User: The target is sulfurtransferase complex subunit TusB from Methanomassiliicoccales: MRSKLFIMLKSPHEFTGYDLVRSMGEGAPSAALLFEDAVLFAANAKKGKEIGSVVKDVYVIKDDWEARGLPLAMPGFKIVDYSEAVDLIMERFEQTITV
The starting design is a 90-residue minibinder: VSEEIEEKAAALLNALKAIYELSGEGDKEGEAIYAKIQRFLDREEDDDDEDEEDVLDKLQDLINIVLRMIGKFARQLAKEKGMDLSKKKK

Modelled complex:
Amino acid sequence: MRSKLFIMLKSPHEFTGYDLVRSMGEGAPSAALLFEDAVLFAANAKKGKEIGSVVKDVYVIKDDWEARGLPLAMPGFKIVDYSEAVDLIMERFEQTITV
Amino acid sequence: VSEEIEEKAAALLNALKAIYELSGEGDKEGEAIYAKIQRFLDREEDDDDEDEEDVLDKLQDLINIVLRMIGKFARQLAKEKGMDLSKKKK
């Protein structure tokens, strides 16, 4: 099974892809990379736990996170800049999937 | 399919060139990203085992990141000049 990085843009209110992420990530280490309103998963412990239960790691785009100015509710989520996000996309995962 | 990879790679390199022109010399984040993308493109030319659709998906993800960086630098330039891009008068 190939490692997968799930690219997420939708807010926790709009996101409906938990079953897809769970099924596609089964059997391999997977992660989520949160852009735009998806960074709000890191500010909501309930929603953050839901997405964190279907992937091994959750990465949060620094610029999008800082723009919203909210307290971090999910201390296990990792804040990354664009250079680090490029590494994730290019080097750390075999496949990227936008959900 | 090989043509589609070449098209996306060219679009990506052109977008990076725009960042360089907007940020000026010495933007370390842009230079680091350029070097990483160039290394990625060089590796894909040497590795025929890579799934072409996966490469195309990654190239699109990188293009989207670079476009976000262009927007970031444009807003920084507007702030330095005291401009509000949303209220530009003509």
Where do they meet?

Reply: All structures and binding outcomes here are computed, not measured. The binder's second and third helices cover a hydrophobic patch formed by target Phe35, Tyr82, Val86, Ile89 and Met90. Around it, basic binder side chains pair with target Glu36, Asp63, Asp87 and Glu91. Each variant makes swaps in the template, the best binder so far, and is compared with it.

User: How do Ile33Met and Arg68Trp affect the favourability of binding?

Reply: It is predicted to go down. Met33, on the second helix, touches target Tyr82, Ser83 and Val86 just as isoleucine does. Trp68, on the third, rests on target Leu9 and Phe35 but gives up arginine's salt bridge to target Glu36, a possible cost. The template stays.

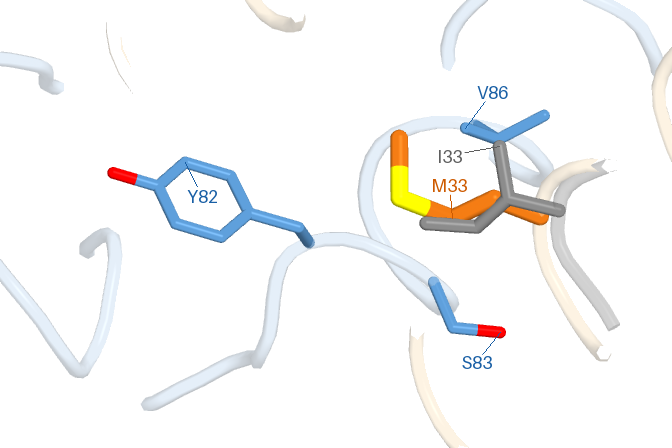
Ile33Met beside target Tyr82, Ser83 and Val86, with the old side chain gray, the new one orange and target residues blue. The close-ups each come from a single predicted structure, whose polar contacts are dashed; only those that persist from model to model count as bonds in the text.

User: Is Ile33Phe with Lys36Gln a neutral change?

Reply: No, it is predicted to be very detrimental, and the binder cannot be placed reliably. In the template, Lys36 hydrogen-bonds to target Ser83 and pairs with target Asp87. Glutamine lacks that charge, and phenylalanine may crowd the neighbouring surface.

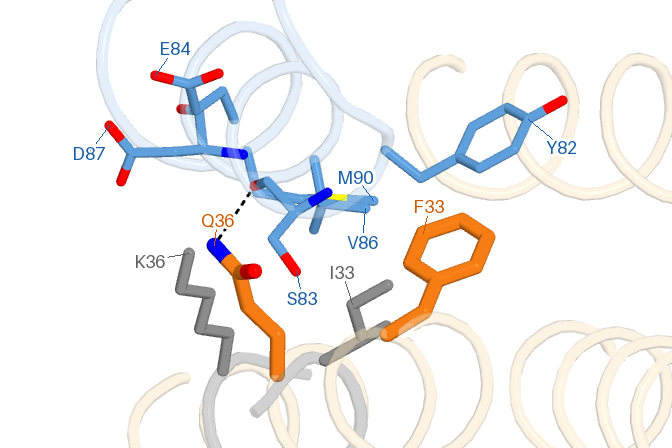
Lys36Gln and Ile33Phe near target Tyr82, Ser83, Val86 and Asp87.

User: Do Asp54Asn and Leu62Val improve affinity?

Reply: Yes, predicted affinity improves, and this becomes the template. On the third helix, position 54 trades a salt bridge with target Arg2 for a hydrogen bond to the backbone of target Glu94 and contact with target Gln95. Val62 retains leucine's partners, target Val86, Ile89 and Met90. Binder Ile37 now reaches that methionine too, perhaps because valine allows closer seating, though either swap could be responsible.

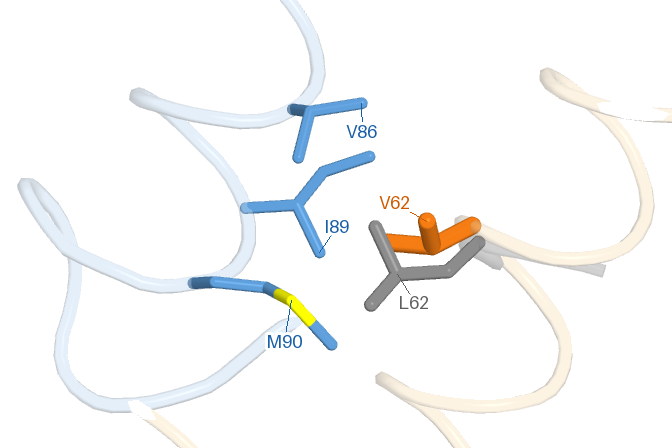
Leu62Val against target Val86, Ile89 and Met90.

User: Do Phe40Met, Arg43Tyr, Asp57Thr and Val62Leu make a stronger binder or a weaker one?

Reply: A much weaker one, as modelled. Tyr43 loses arginine's salt bridge to target Glu91 and its hydrogen bond to the backbone of target Met90. Met40 and Leu62 keep their positions' contacts, and Thr57 settles against target Thr96, but binder Ile37 leaves target Met90. Poorer anchoring around that methionine may explain the drop.

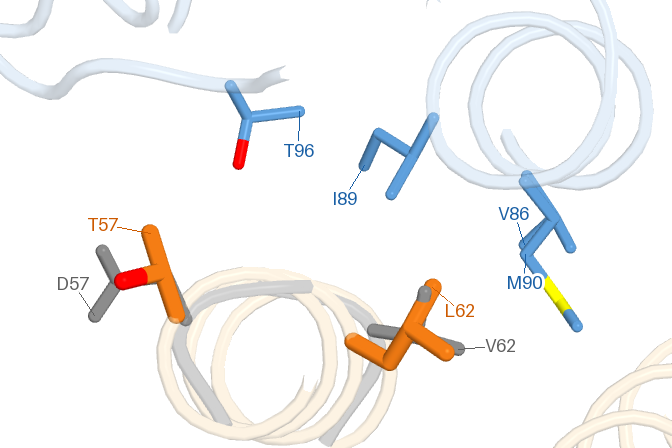
Val62Leu and Asp57Thr with target Val86, Ile89, Met90 and Thr96.

User: Are Phe40Val and Asp61Asn expected to enhance affinity or reduce it?

Reply: They are expected to reduce it. Val40 still meets target Met90 and adds target Glu91, while Asn61 preserves contact with target Ile89 and the hydrogen bond to target Thr96. Those contacts explain little, although the aromatic ring is gone and binder Ile37 and Lys58 lose some packing.

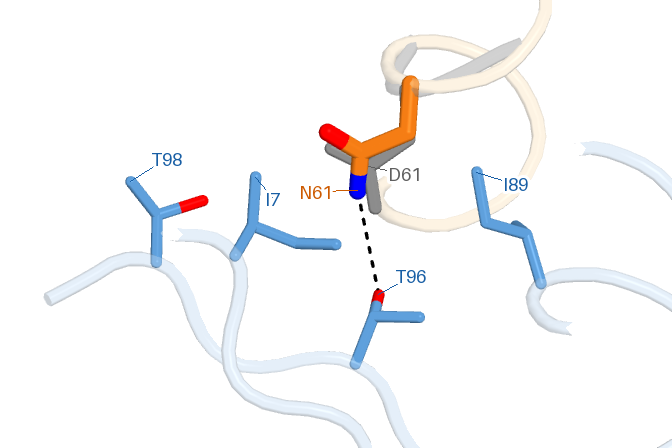
Asp61Asn among target Ile7, Ile89, Thr96 and Thr98.

User: What happens to binding with Glu29Pro, Lys36Trp, Asn54Tyr and Ile65Arg?

Reply: Its predicted favourability falls sharply, and no dependable complex emerges. The template's Ile65 nestles among target Phe35, Tyr82, Ala85 and Val86, probably a poor home for a charge. Proline may also disturb the second helix, and the template's hydrogen bonds from positions 29, 36 and 54 are all at risk.

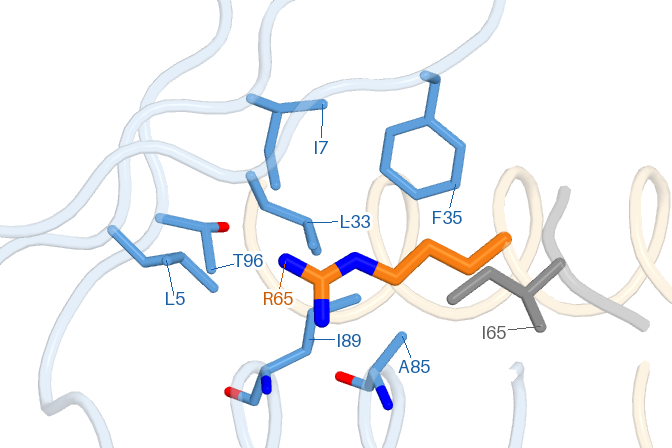
Ile65Arg, with the variant overlaid on the template's pose, near target Ile7, Phe35, Ala85 and Ile89.

User: Are Glu29Lys and Arg68Glu neutral for binding?

Reply: No, they are computed to be detrimental. Glu68 replaces a salt bridge to target Glu36 with likely repulsion from target Glu36 and Asp64. Lys29 removes a negative charge near target Asp81, but it forfeits hydrogen bonds to the backbone of target Tyr82 and Ser83, only grazing the latter.

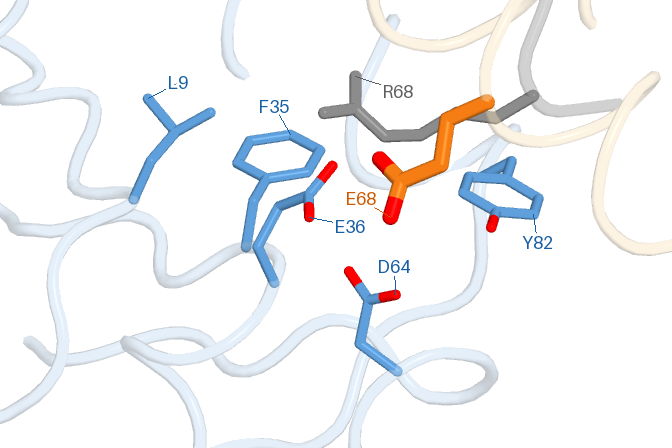
Arg68Glu near target Phe35, Glu36, Asp64 and Tyr82.

User: Does Val62Leu with Ile65Val improve affinity?

Reply: No, predicted affinity drops steeply. The shorter Val65 keeps target Phe35 and Tyr82 but no longer reaches target Ala85 and Val86. Leu62 has the same partners as valine, yet its return again coincides with binder Ile37 leaving target Met90. Where the bulk sits seems to matter, since the total is unchanged.

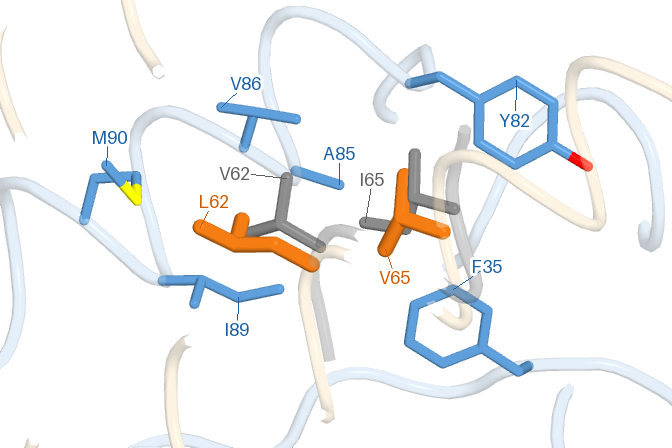
Ile65Val and Val62Leu with target Phe35, Tyr82, Ala85, Val86, Ile89 and Met90.

User: Is the Glu29Asp, Asp61Val variant stronger or weaker than the template?

Reply: Neither; it is predicted to bind about equally, so the template stays. Val61 keeps target Ile89 and exchanges a hydrogen bond to target Thr96 for hydrophobic contact with target Ile7. The shorter Asp29 loses glutamate's hold on target Tyr82 and Ser83. A gain and a loss may be cancelling.

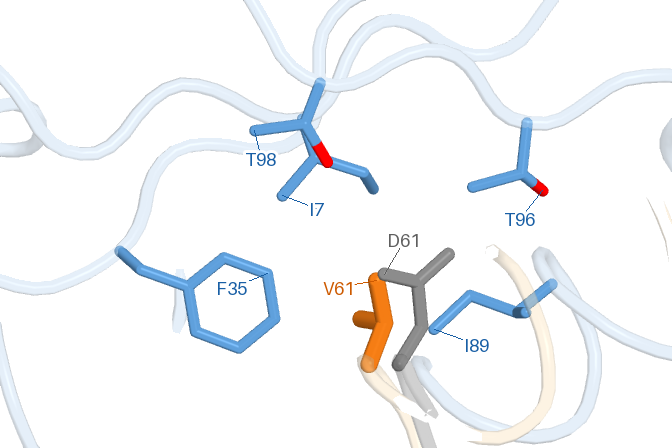
Asp61Val among target Ile7, Phe35, Ile89 and Thr96.

User: Should Ile37Val with Asp61Val enhance affinity or reduce it?

Reply: The pair is expected to enhance it, and both swaps join the template. Val37 maintains the contact with target Met90, while Val61 lies against target Ile7, Phe35 and Ile89. These nonpolar neighbours plausibly suit valine better than aspartate, and this time binder Glu29 is retained. Neither swap is tested alone, however.

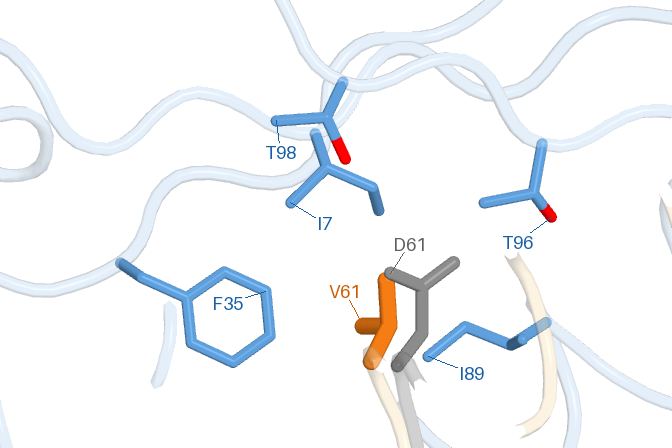
Asp61Val facing target Ile7, Phe35, Ile89 and Thr96.

User: How do Asp42Arg, Glu44Val, Leu56Val and Lys89Pro affect the favourability of binding?

Reply: It goes up in the prediction, and all four carry forward. None of these binder positions, three helical and one in a loop, touches the target consistently before or after, so contacts do not explain the gain. A less negative binder might suit this acidic site.

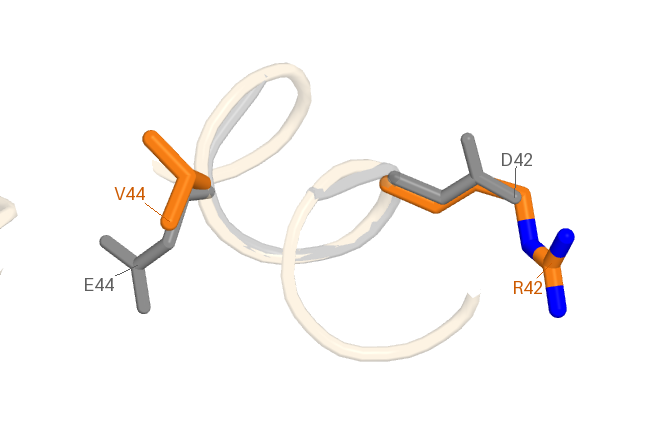
Asp42Arg and Glu44Val, with no target residue near enough to draw.

User: Is combining Ile33Met, Arg39Val, Lys58Glu and Val61Ser neutral?

Reply: No, it is modelled as highly detrimental. Lys58 hydrogen-bonds to the backbone of target Ile89 and Phe93, a donor role glutamate cannot fill. Val39 loses the salt bridge to target Glu91, Ser61 lets go of target Ile7 and Ile89, and Met33 retains only target Val86. Any of these losses could contribute.

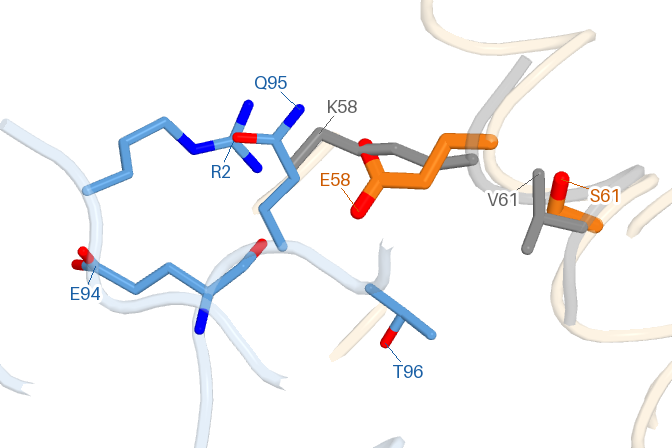
Lys58Glu and Val61Ser, with the old binder overlaid on the new pose, near target Arg2, Glu94, Gln95 and Thr96.

User: Do Ile33Met, Phe40Met, Arg43Lys and Arg68Gln improve affinity?

Reply: No, computed affinity drops greatly. Both methionines keep their positions' partners, with Met40 adding target Val86 and Glu91. Lys43 trades a backbone hydrogen bond at target Met90 for a salt bridge to target Glu91. Gln68 hydrogen-bonds to target Tyr82 instead of pairing with target Glu36, and binder Glu29 loses its bonds to the target backbone. The new contacts apparently fail to compensate.

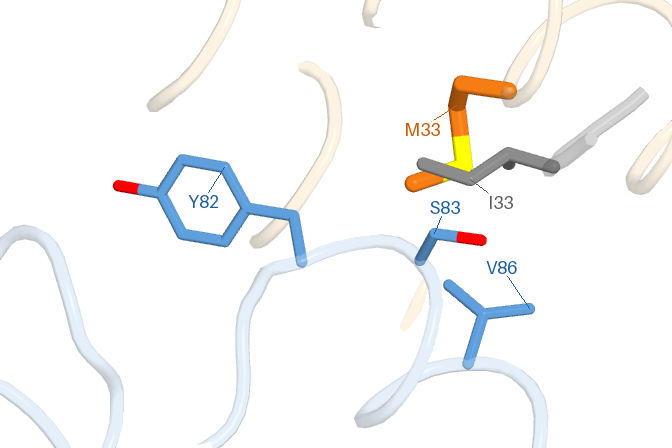
Ile33Met against target Tyr82, Ser83 and Val86.

User: With Ala32Gly, Ile33Gln, Lys36Arg and Lys58Gly, is the binder stronger or weaker?

Reply: Far weaker by prediction, with its placement too uncertain to read contacts. Gly58 cannot reproduce lysine's bonds to the target backbone, and Gln33 puts a polar group where isoleucine covers target Tyr82 and Val86. Two glycines may also loosen the helices, while Arg36 keeps the charge but adds bulk.

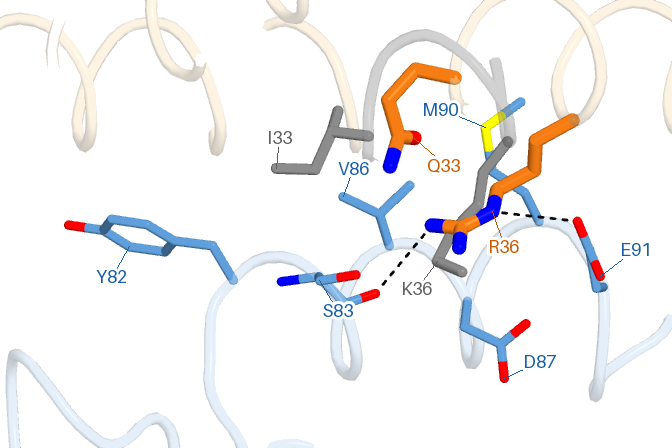
Lys36Arg and Ile33Gln near target Tyr82, Val86, Asp87 and Met90.

User: Are Ile33Met and Arg68Tyr likely to be affinity-enhancing or affinity-reducing?

Reply: They are expected to be reducing. Met33 keeps isoleucine's partners, while Tyr68 leans on target Tyr82 and loses the bridge to target Glu36. This resembles the Trp68 variant, but both contain Met33, so the missing charge cannot take sole blame.

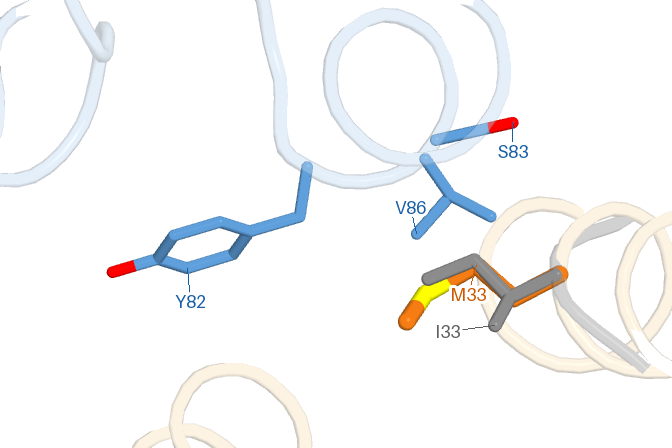
Ile33Met alongside target Tyr82, Ser83 and Val86.

User: How does binding respond to Glu3Lys and Arg68Lys?

Reply: Its predicted favourability is essentially unaffected, and the template stays. Position 3, on the first helix, makes no lasting target contact either way. Lys68 preserves the bridge to target Glu36 and adds one to target Asp64, suggesting that either positive side chain serves.

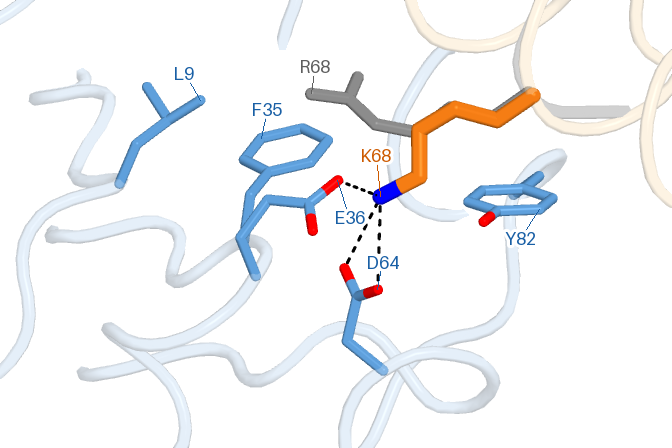
Arg68Lys near target Phe35, Glu36, Asp64 and Tyr82.

User: Which design is best overall?

Reply: The template carrying Ile37Val, Asp42Arg, Glu44Val, Asp54Asn, Leu56Val, Asp61Val, Leu62Val and Lys89Pro. It is predicted to bind far better than the start, with a confidently modelled interface.
Its sequence is: VSEEIEEKAAALLNALKAIYELSGEGDKEGEAIYAKVQRFLRRVEDDDDEDEENVVDKLQVVINIVLRMIGKFARQLAKEKGMDLSKKPK

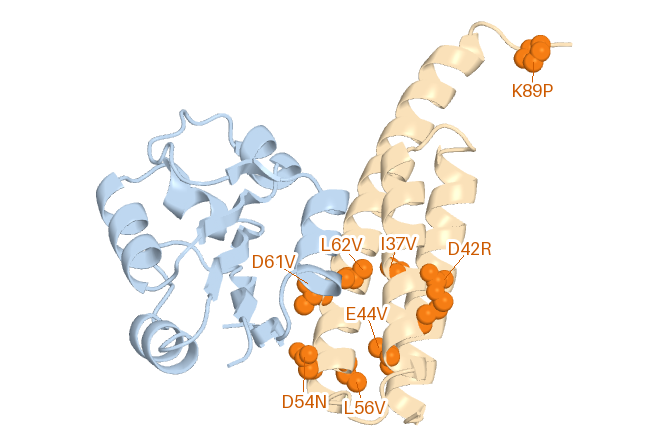
The whole final complex, with the target pale blue, the binder pale orange and side chains that differ from the start as orange spheres.

User: What does this target want from a binder?

Reply: The predictions favour a closely fitted hydrophobic centre: binder Ile33 and Ile65 around target Tyr82 and Val86, Val37 and Phe40 on target Met90, and compact valines at 61 and 62 beside target Ile89.

At the rim, they favour binder Glu29, Arg43, Asn54 and Lys58 hydrogen-bonding to the target backbone. Positive charges should face acids: Lys36 near target Asp87, Arg39 at target Glu91, and arginine or lysine at 68 opposite target Glu36.

They argue against an acid at binder position 58 or 68, leucine at 62, a shorter or charged residue at 65, and replacing Ile33 or Phe40. Because every variant combines swaps, these individual preferences remain inferences.